The target is the bacterial addiction module toxin RelE: MYQIRYRSSAAKMLQRMPNNIAKTVVRKINQLAENPYAPNNNVTRLTGERGYRLRVGDWRVLYEIHDDTVIIEIVKIGPRGGVYR

The starting antibody Fv, with its heavy (H:) and light (L:) chains each numbered sequentially: VH: DVQLQESGPSLVKPSQTLSLTCSVTGDSITNRAWSWIRKFPGNRLEYMGFVNSEGNTSYNPSLKSRISITRDTSKNQYYLDLNSVTTEDTATYYCANRTLKYWGQGTLVTVSA VL: DIVLTQSPATLSVTPGNSVSLSCRASQSVNDQLHWYQQKSHESPRLLIKYASELMSGIPSRFSGSGSGTDFTLSINSVETEDFGMYFCQQRPTLNLTFGGGTKLEIK

Folding the sequences together gives this model.
Amino acid sequence: MYQIRYRSSAAKMLQRMPNNIAKTVVRKINQLAENPYAPNNNVTRLTGERGYRLRVGDWRVLYEIHDDTVIIEIVKIGPRGGVYR
Amino acid sequence: DVQLQESGPSLVKPSQTLSLTCSVTGDSITNRAWSWIRKFPGNRLEYMGFVNSEGNTSYNPSLKSRISITRDTSKNQYYLDLNSVTTEDTATYYCANRTLKYWGQGTLVTVSA
Amino acid sequence: DIVLTQSPATLSVTPGNSVSLSCRASQSVNDQLHWYQQKSHESPRLLIKYASELMSGIPSRFSGSGSGTDFTLSINSVETEDFGMYFCQQRPTLNLTFGGGTKLEIK
């Protein structure tokens, strides 16, 4: 199982989100850990080496898959359209 | 610059534990995940499992009841223990990093009475 | 587990000719398909990662293509040092799997 690691900005956004939405986002992130490459209509590979985007309702999770350490790094969490800033 | 070297016995009797060491130079074993792979007679490769940078393990389901991968960060080594071996475990054993870019030279282990 | 089927099992070729080796996955692996060469008495060597990315130091006569389930390793103008075993390997699952291999031998 991949280990999940949050950057500080992503962790701070989770604390600022409504609790019910944050719980759903964490649950969807944790589902990636068993196989982050499994077919998933809510996942888009981004331009670049390891960048991915997970859609959770109106929210977006940017993450990287680090295969050499077996870590999924959660880079940023934000609302649609604002997560790339 | 990463180099790996397997070491251990070349002959193991059935029902015993096969124990191998991988010595890593050129990087700290805490910086990566590290794997064991074996090649059977007839050229079939089998991934056995890994230990990650945090010391957590994941094993091939077919071996899960018999395999243990451990490490000693002070020696920069990681280890394979395979319990209750049979002649079907005769293979060349390799250590490698998780992405299988860096490989050891391999060590042939024969399981025979 | 994801099963990788390589064909042909053996490929005989005269040096100077070009060849293609096939790897088919039982389910999509996107681009997470990697190619290895193993010569007698040597460890496997990574040739191509992510289906088409040639590793540093690998001759440009090697190339890879494909995505999803169907992948090809091509060798343009085979040289005598190219004979040996070729394996494909998938990475999407934690338990990595290999194809059965293709033996490239002199005709």

All structures and binding outcomes here come from computational prediction, not from measurement.

Round 1 makes L:p.Gln32Leu + L:p.Tyr50Pro, and predicted affinity rises. In CDR-L1, L:Gln32 rests against target Tyr37, and leucine keeps that contact with a nonpolar side chain, which may suit the aromatic ring better than an amide does. In CDR-L2, L:Tyr50 only grazes target Asp67, and proline has no consistent contact with the target. L:Arg91 also stops packing against Asp67. Since the changes come together, neither can take the credit alone. Both enter the baseline, the best design so far, on which the next round builds.

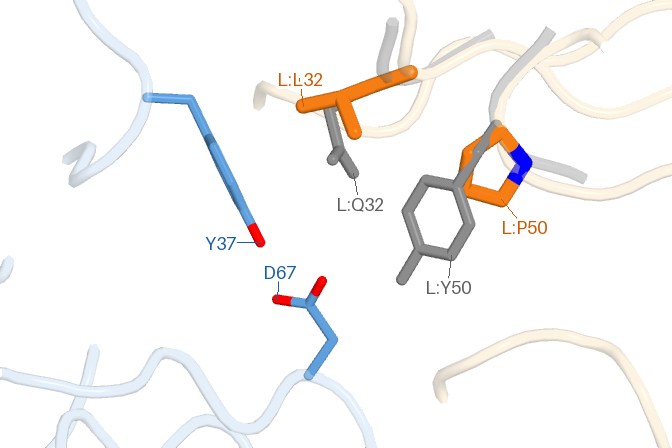
L:p.Gln32Leu + L:p.Tyr50Pro, with old side chains in gray, new ones in orange, and target Tyr37 and Asp67 in blue. These views use one predicted model apiece and draw its polar contacts as dashes; a bond that most other predictions lack is treated as absent in the text.

Round 2 tries H:p.Ser53Tyr, which is predicted to be neutral. The small CDR-H2 serine sits against target Thr69. Tyrosine gives up that contact and reaches further, hydrogen bonding to target Gln3 and leaning on target Ile71, both in strands. The new contacts may simply offset the lost one. The baseline keeps serine.

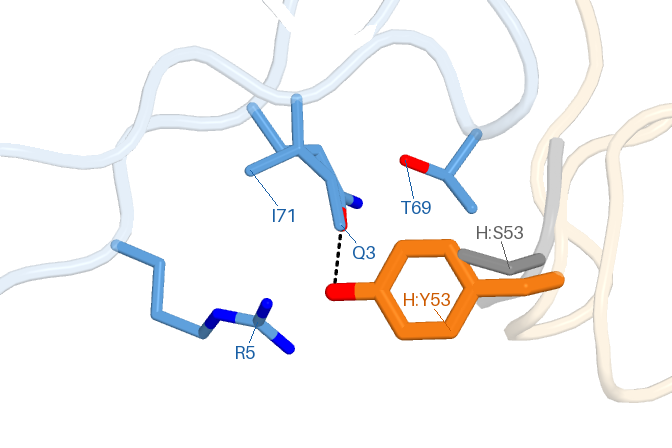
H:p.Ser53Tyr beside target Gln3, Arg5, Thr69 and Ile71.

In round 3, L:p.Leu94Tyr makes predicted affinity fall sharply. The CDR-L3 leucine lies against Met1 and Tyr2 at the target's N-terminus. Tyrosine retains this packing and adds hydrogen bonds to the backbones of target Met1, Tyr2 and Ala33. Elsewhere, H:Asn52 meets target Val70, and the backbone of L:Pro92 hydrogen bonds to target Asn35. These gains do not explain the loss, although a larger, stiffer side chain with a polar tip could carry a cost in fit or in shedding water. Leucine stays.

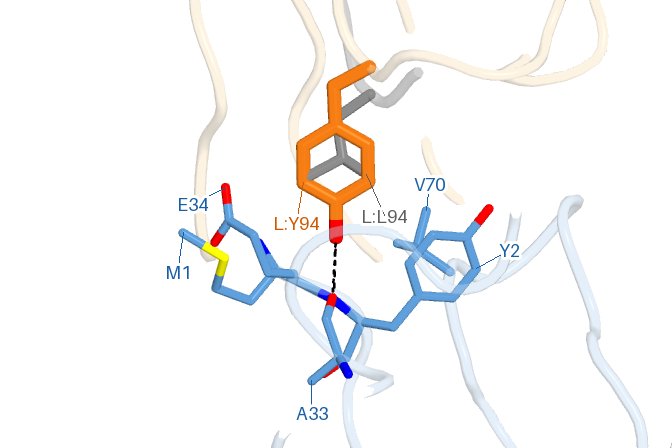
L:p.Leu94Tyr with target Met1, Tyr2, Ala33, Glu34 and Val70.

Round 4 combines H:p.Ala33Tyr + L:p.Leu94Val, a pair predicted to be strongly deleterious. In the baseline, H:Ala33 of CDR-H1 shares a main-chain hydrogen bond with target Asp68 and nestles against target Thr69, while L:Leu94 covers the target's N-terminus. The variant cannot be placed reliably on the target, so its contacts are unknown. Tyrosine may be too bulky where the backbones approach so closely, or valine too short to replace leucine, and this round cannot separate the two. Neither change is kept.

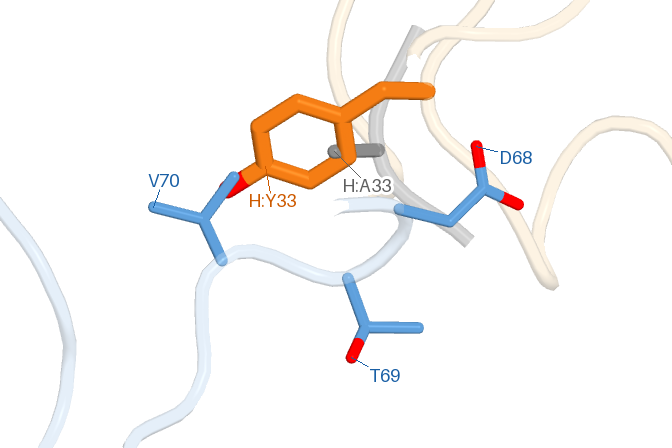
The site of H:p.Ala33Tyr, with target Asp68, Thr69 and Val70.

Round 5 pairs H:p.Ala33Leu + L:p.Pro92Ser, and predicted affinity falls steeply. Again the modelled binding arrangement is too uncertain to read. Leucine adds bulk where alanine meets target Asp68 and Thr69, and serine removes the CDR-L3 proline ring that lies against target Tyr37. An enlarged H:33 is common to this round and the previous one, which suggests crowding, but each has a second change that could be responsible. The baseline stands.

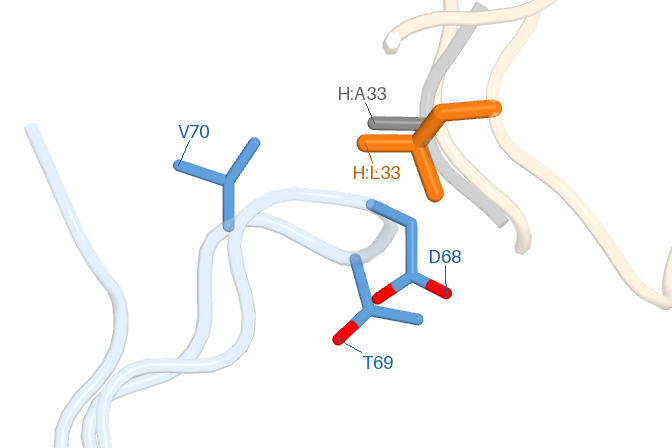
The site of H:p.Ala33Leu, with target Asp68, Thr69 and Val70.

With H:p.Asn31His in round 6, predicted affinity is about the same. Asparagine and histidine alike only brush target Thr69. This CDR-H1 position seems too peripheral for the swap of an amide for an imidazole ring to matter, and asparagine remains.

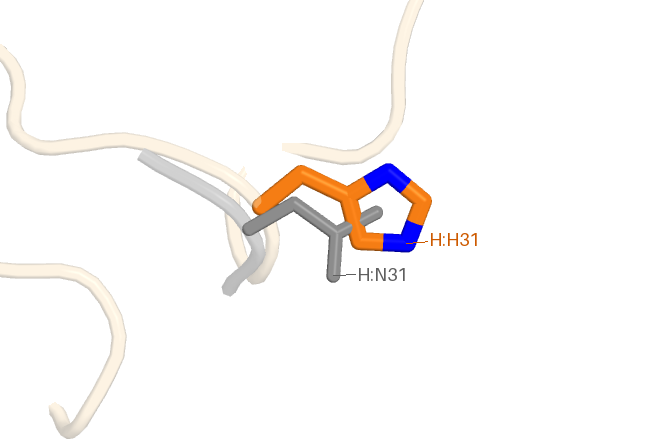
H:p.Asn31His, with no target residue near enough to be drawn.

Round 7 makes H:p.Ala33Gly, which is predicted to be strongly deleterious. Glycine preserves the main-chain hydrogen bond with target Asp68 but loses the packing against target Thr69. Contacts appear elsewhere without compensating: H:Asn52 with target Val70, H:Ser53 with the Thr69 backbone through a hydrogen bond, and L:Arg91 with target Asp67. This change isolates the alanine methyl group, which probably fills a small space beside Thr69 and may also restrain the backbone. The baseline retains alanine.

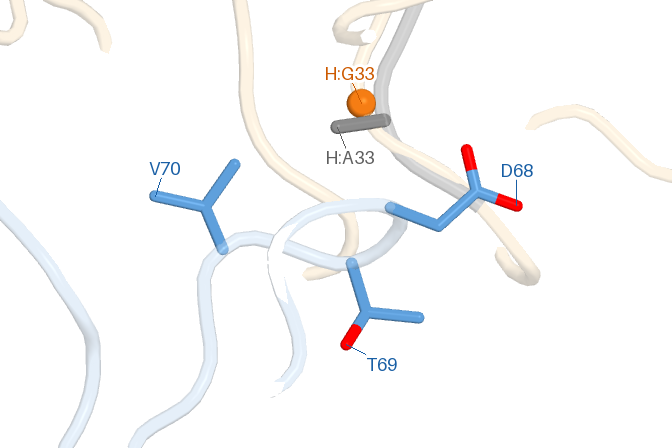
H:p.Ala33Gly next to target Asp68, Thr69 and Val70.

Round 8 tests H:p.Asn52Tyr, and predicted affinity holds level. The CDR-H2 asparagine makes only glancing contact with target Gln3, Thr69 and Val70. Tyrosine settles against Gln3 and Val70 and hydrogen bonds to the backbone of target Met1, while L:Asn30 gains a hydrogen bond to the backbone of target Tyr37. There appears to be room for a ring, but the contacts do not show why it brings no benefit. The change is not carried forward.

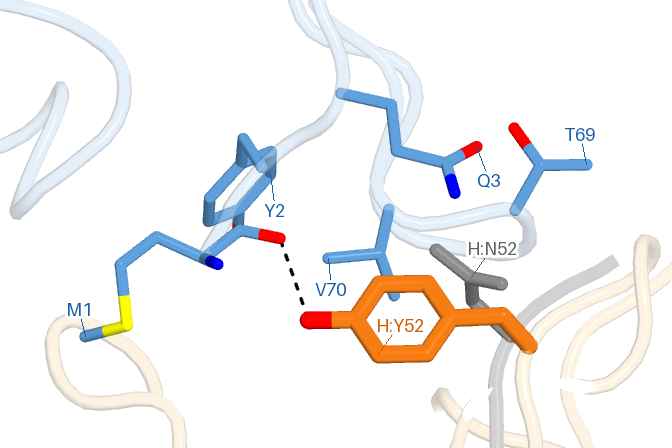
H:p.Asn52Tyr among target Met1, Tyr2, Gln3, Thr69 and Val70.

Round 9 introduces L:p.Asn30Asp, and predicted affinity falls. The CDR-L1 asparagine skims target Tyr37, whereas aspartate forms a salt bridge with target Arg45. H:Asn52 picks up target Val70, but L:Leu94 loses its packing against target Met1. That loss may outweigh the new ion pair. The added charge also sits next to L:Asp31, already the partner of Arg45 in the starting design, so the carboxylates may repel or compete. The baseline is unchanged.

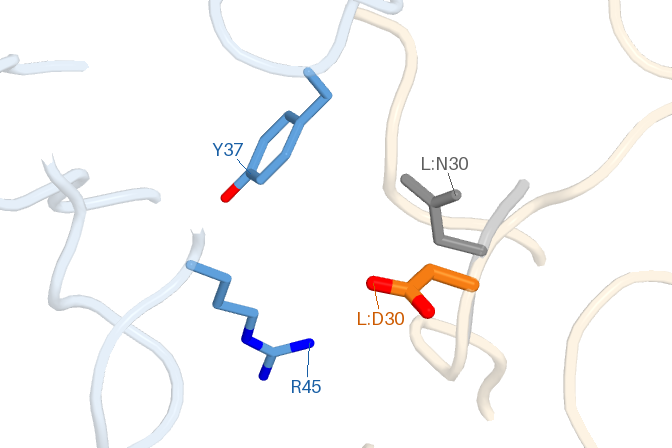
L:p.Asn30Asp with target Tyr37 and Arg45.

In round 10, L:p.Pro92Tyr is predicted to be beneficial. Like proline, tyrosine lies against target Tyr37, and its backbone now hydrogen bonds to target Asn35. An aromatic ring plausibly offers Tyr37 a broader surface, and replacing proline also frees the main chain to adjust. The baseline now carries L:Tyr92 along with L:Leu32 and L:Pro50.

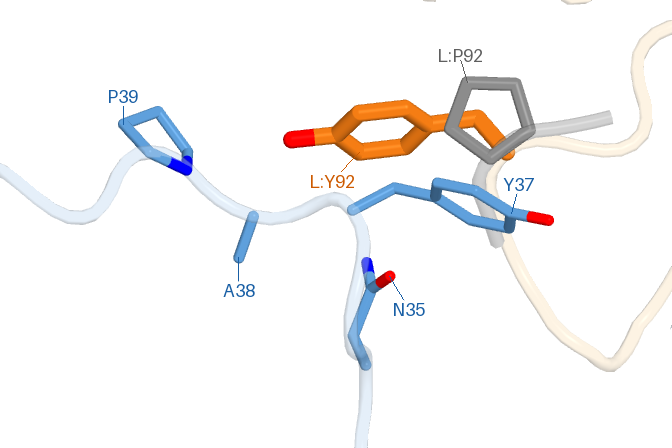
L:p.Pro92Tyr beside target Asn35, Tyr37, Ala38 and Pro39.

Round 11 applies H:p.Ala33Gly to the updated baseline, and predicted affinity falls, though less steeply than in round 7. The main-chain bond to target Asp68 again survives while the contact with target Thr69 disappears. H:Asn97 gains a hydrogen bond to Asp68 and H:Arg98 moves against the same residue, without making up the difference. A loss in both backgrounds strengthens the inference that the methyl group matters, and alanine stays.

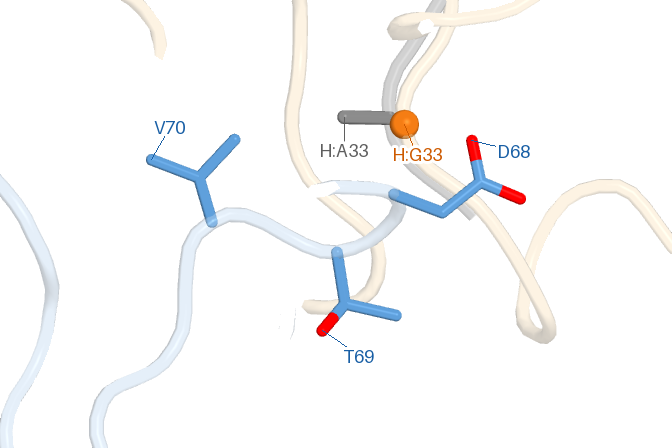
H:p.Ala33Gly with target Asp68, Thr69 and Val70.

Round 12 brings L:p.Arg91Tyr + L:p.Thr93Ser, together predicted to be deleterious. In the current baseline, L:Arg91 of CDR-L3 forms a salt bridge with target Asp67. Tyrosine still touches Asp67 and hydrogen bonds to its backbone, but cannot complement its charge. Serine gives up the faint contact of L:Thr93 with target Asn35, and the backbone bond from L:Tyr92 to Asn35 goes too. Losing the salt bridge is a plausible cause, though a shift in the loop from either change could contribute. Both are dropped.

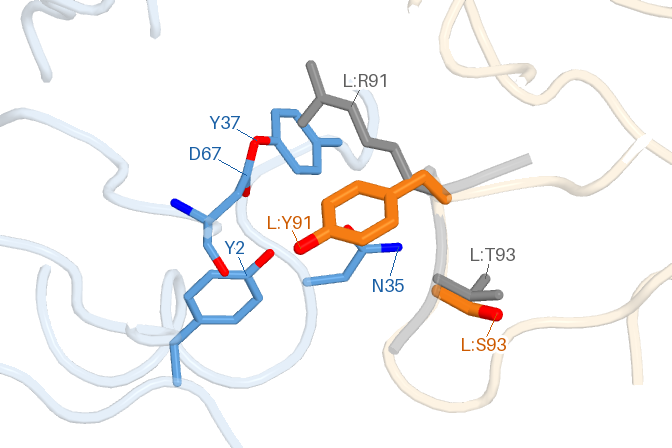
L:p.Arg91Tyr + L:p.Thr93Ser with target Tyr2, Asn35, Tyr37 and Asp67.

Round 13 makes L:p.Tyr92Phe, which is predicted to be neutral. Phenylalanine keeps both the backbone bond to target Asn35 and the packing against target Tyr37, and also reaches target Ala38. Elsewhere, H:Asn97 gains a hydrogen bond to target Asp68. The hydroxyl appears dispensable, so the gain in round 10 more likely comes from the ring or the removal of proline. Tyrosine remains in the baseline.

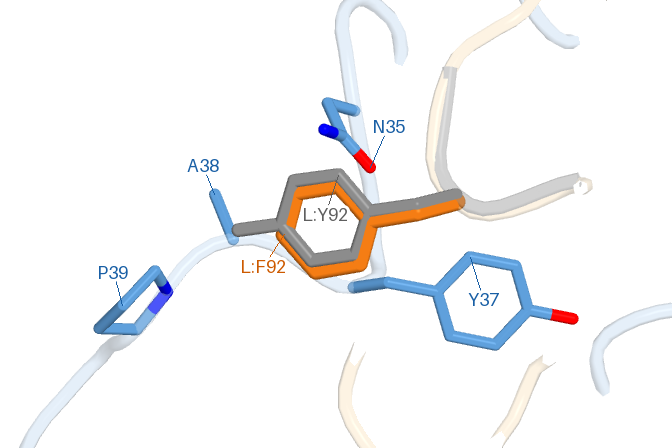
L:p.Tyr92Phe beside target Asn35, Tyr37, Ala38 and Pro39.

With H:p.Ser53Thr in round 14, predicted affinity rises. Both residues sit against target Thr69, and H:Arg98 gains packing against target Asp68. Threonine keeps a hydroxyl and adds a methyl group, which may tighten the existing fit or steady CDR-H2. By contrast, the tyrosine of round 2 trades Thr69 for other partners, to no net effect. H:Thr53 joins the baseline.

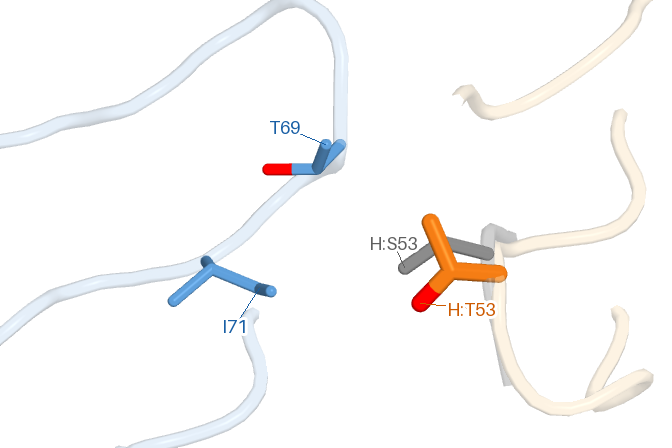
H:p.Ser53Thr next to target Thr69 and Ile71.

Round 15 tries H:p.Thr99Ile, and predicted affinity is essentially unchanged. Either side chain at this CDR-H3 position lies against target Asp67 and Asp68. Both branch at the beta carbon, so the contact may depend more on shape than on the threonine hydroxyl. The baseline keeps threonine.

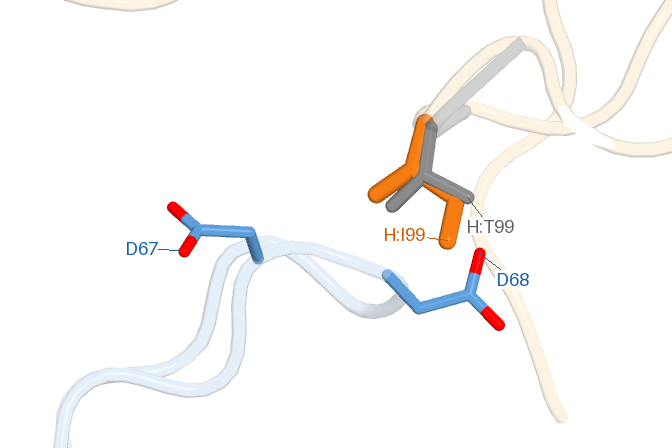
H:p.Thr99Ile with target Asp67 and Asp68.

The best design overall is the baseline set in round 14, carrying H:p.Ser53Thr + L:p.Gln32Leu + L:p.Tyr50Pro + L:p.Pro92Tyr. Its predicted affinity is far above that of the starting Fv, and its interface is modelled with moderate confidence.

The final sequence: VH: DVQLQESGPSLVKPSQTLSLTCSVTGDSITNRAWSWIRKFPGNRLEYMGFVNTEGNTSYNPSLKSRISITRDTSKNQYYLDLNSVTTEDTATYYCANRTLKYWGQGTLVTVSA VL: DIVLTQSPATLSVTPGNSVSLSCRASQSVNDLLHWYQQKSHESPRLLIKPASELMSGIPSRFSGSGSGTDFTLSINSVETEDFGMYFCQQRYTLNLTFGGGTKLEIK

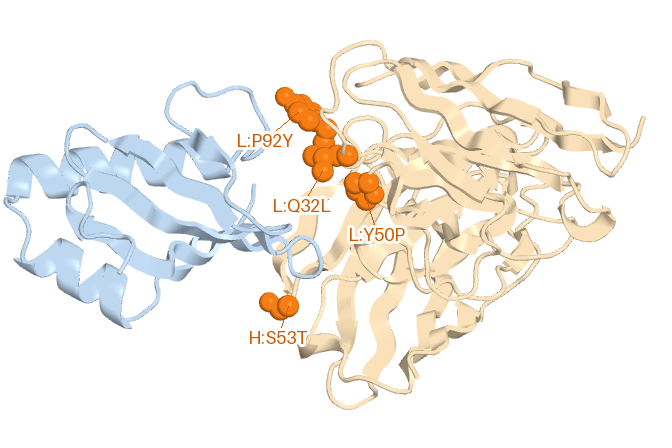
The whole final complex, with the target in pale blue, the binder in pale orange and the side chains that differ from the start as orange spheres.

Against RelE, the predictions favor a close fit to the target stretch from Asp67 to Val70. Alanine is preferred at H:33, where it bonds to the Asp68 backbone and touches Thr69, and threonine is the best residue tried at H:53, also against Thr69. H:Phe50 and H:Arg98 cover Val70, H:Arg98 and H:Thr99 lie along the acidic loop, and the positive charge of L:Arg91 pairs with Asp67. Nearby, H:Glu54 hydrogen bonds to target Gln3. The roles of H:Phe50, H:Glu54 and H:Arg98 rest on modelled contacts alone.

Around target Tyr37, the predictions favor an aromatic residue at L:92, tyrosine or phenylalanine, and nonpolar L:Leu32, which is tested only together with L:Pro50. Neutral L:Asn30 bonds to the Tyr37 backbone in the final model, acidic L:Asp31 pairs with target Arg45, and aliphatic L:Leu94 covers target Met1 and Tyr2.

The predictions argue against glycine at H:33, tyrosine at L:94 and aspartate at L:30. Bulky residues at H:33 and removal of the L:91 charge also look unfavorable, though that evidence comes only from paired changes. The swaps tried at H:31, H:52 and H:99 are tolerated without gain. Extra hydrogen bonds or salt bridges do not reliably raise predicted affinity here, and the favored designs are those that preserve the packing around target Thr69, Tyr37 and the N-terminus.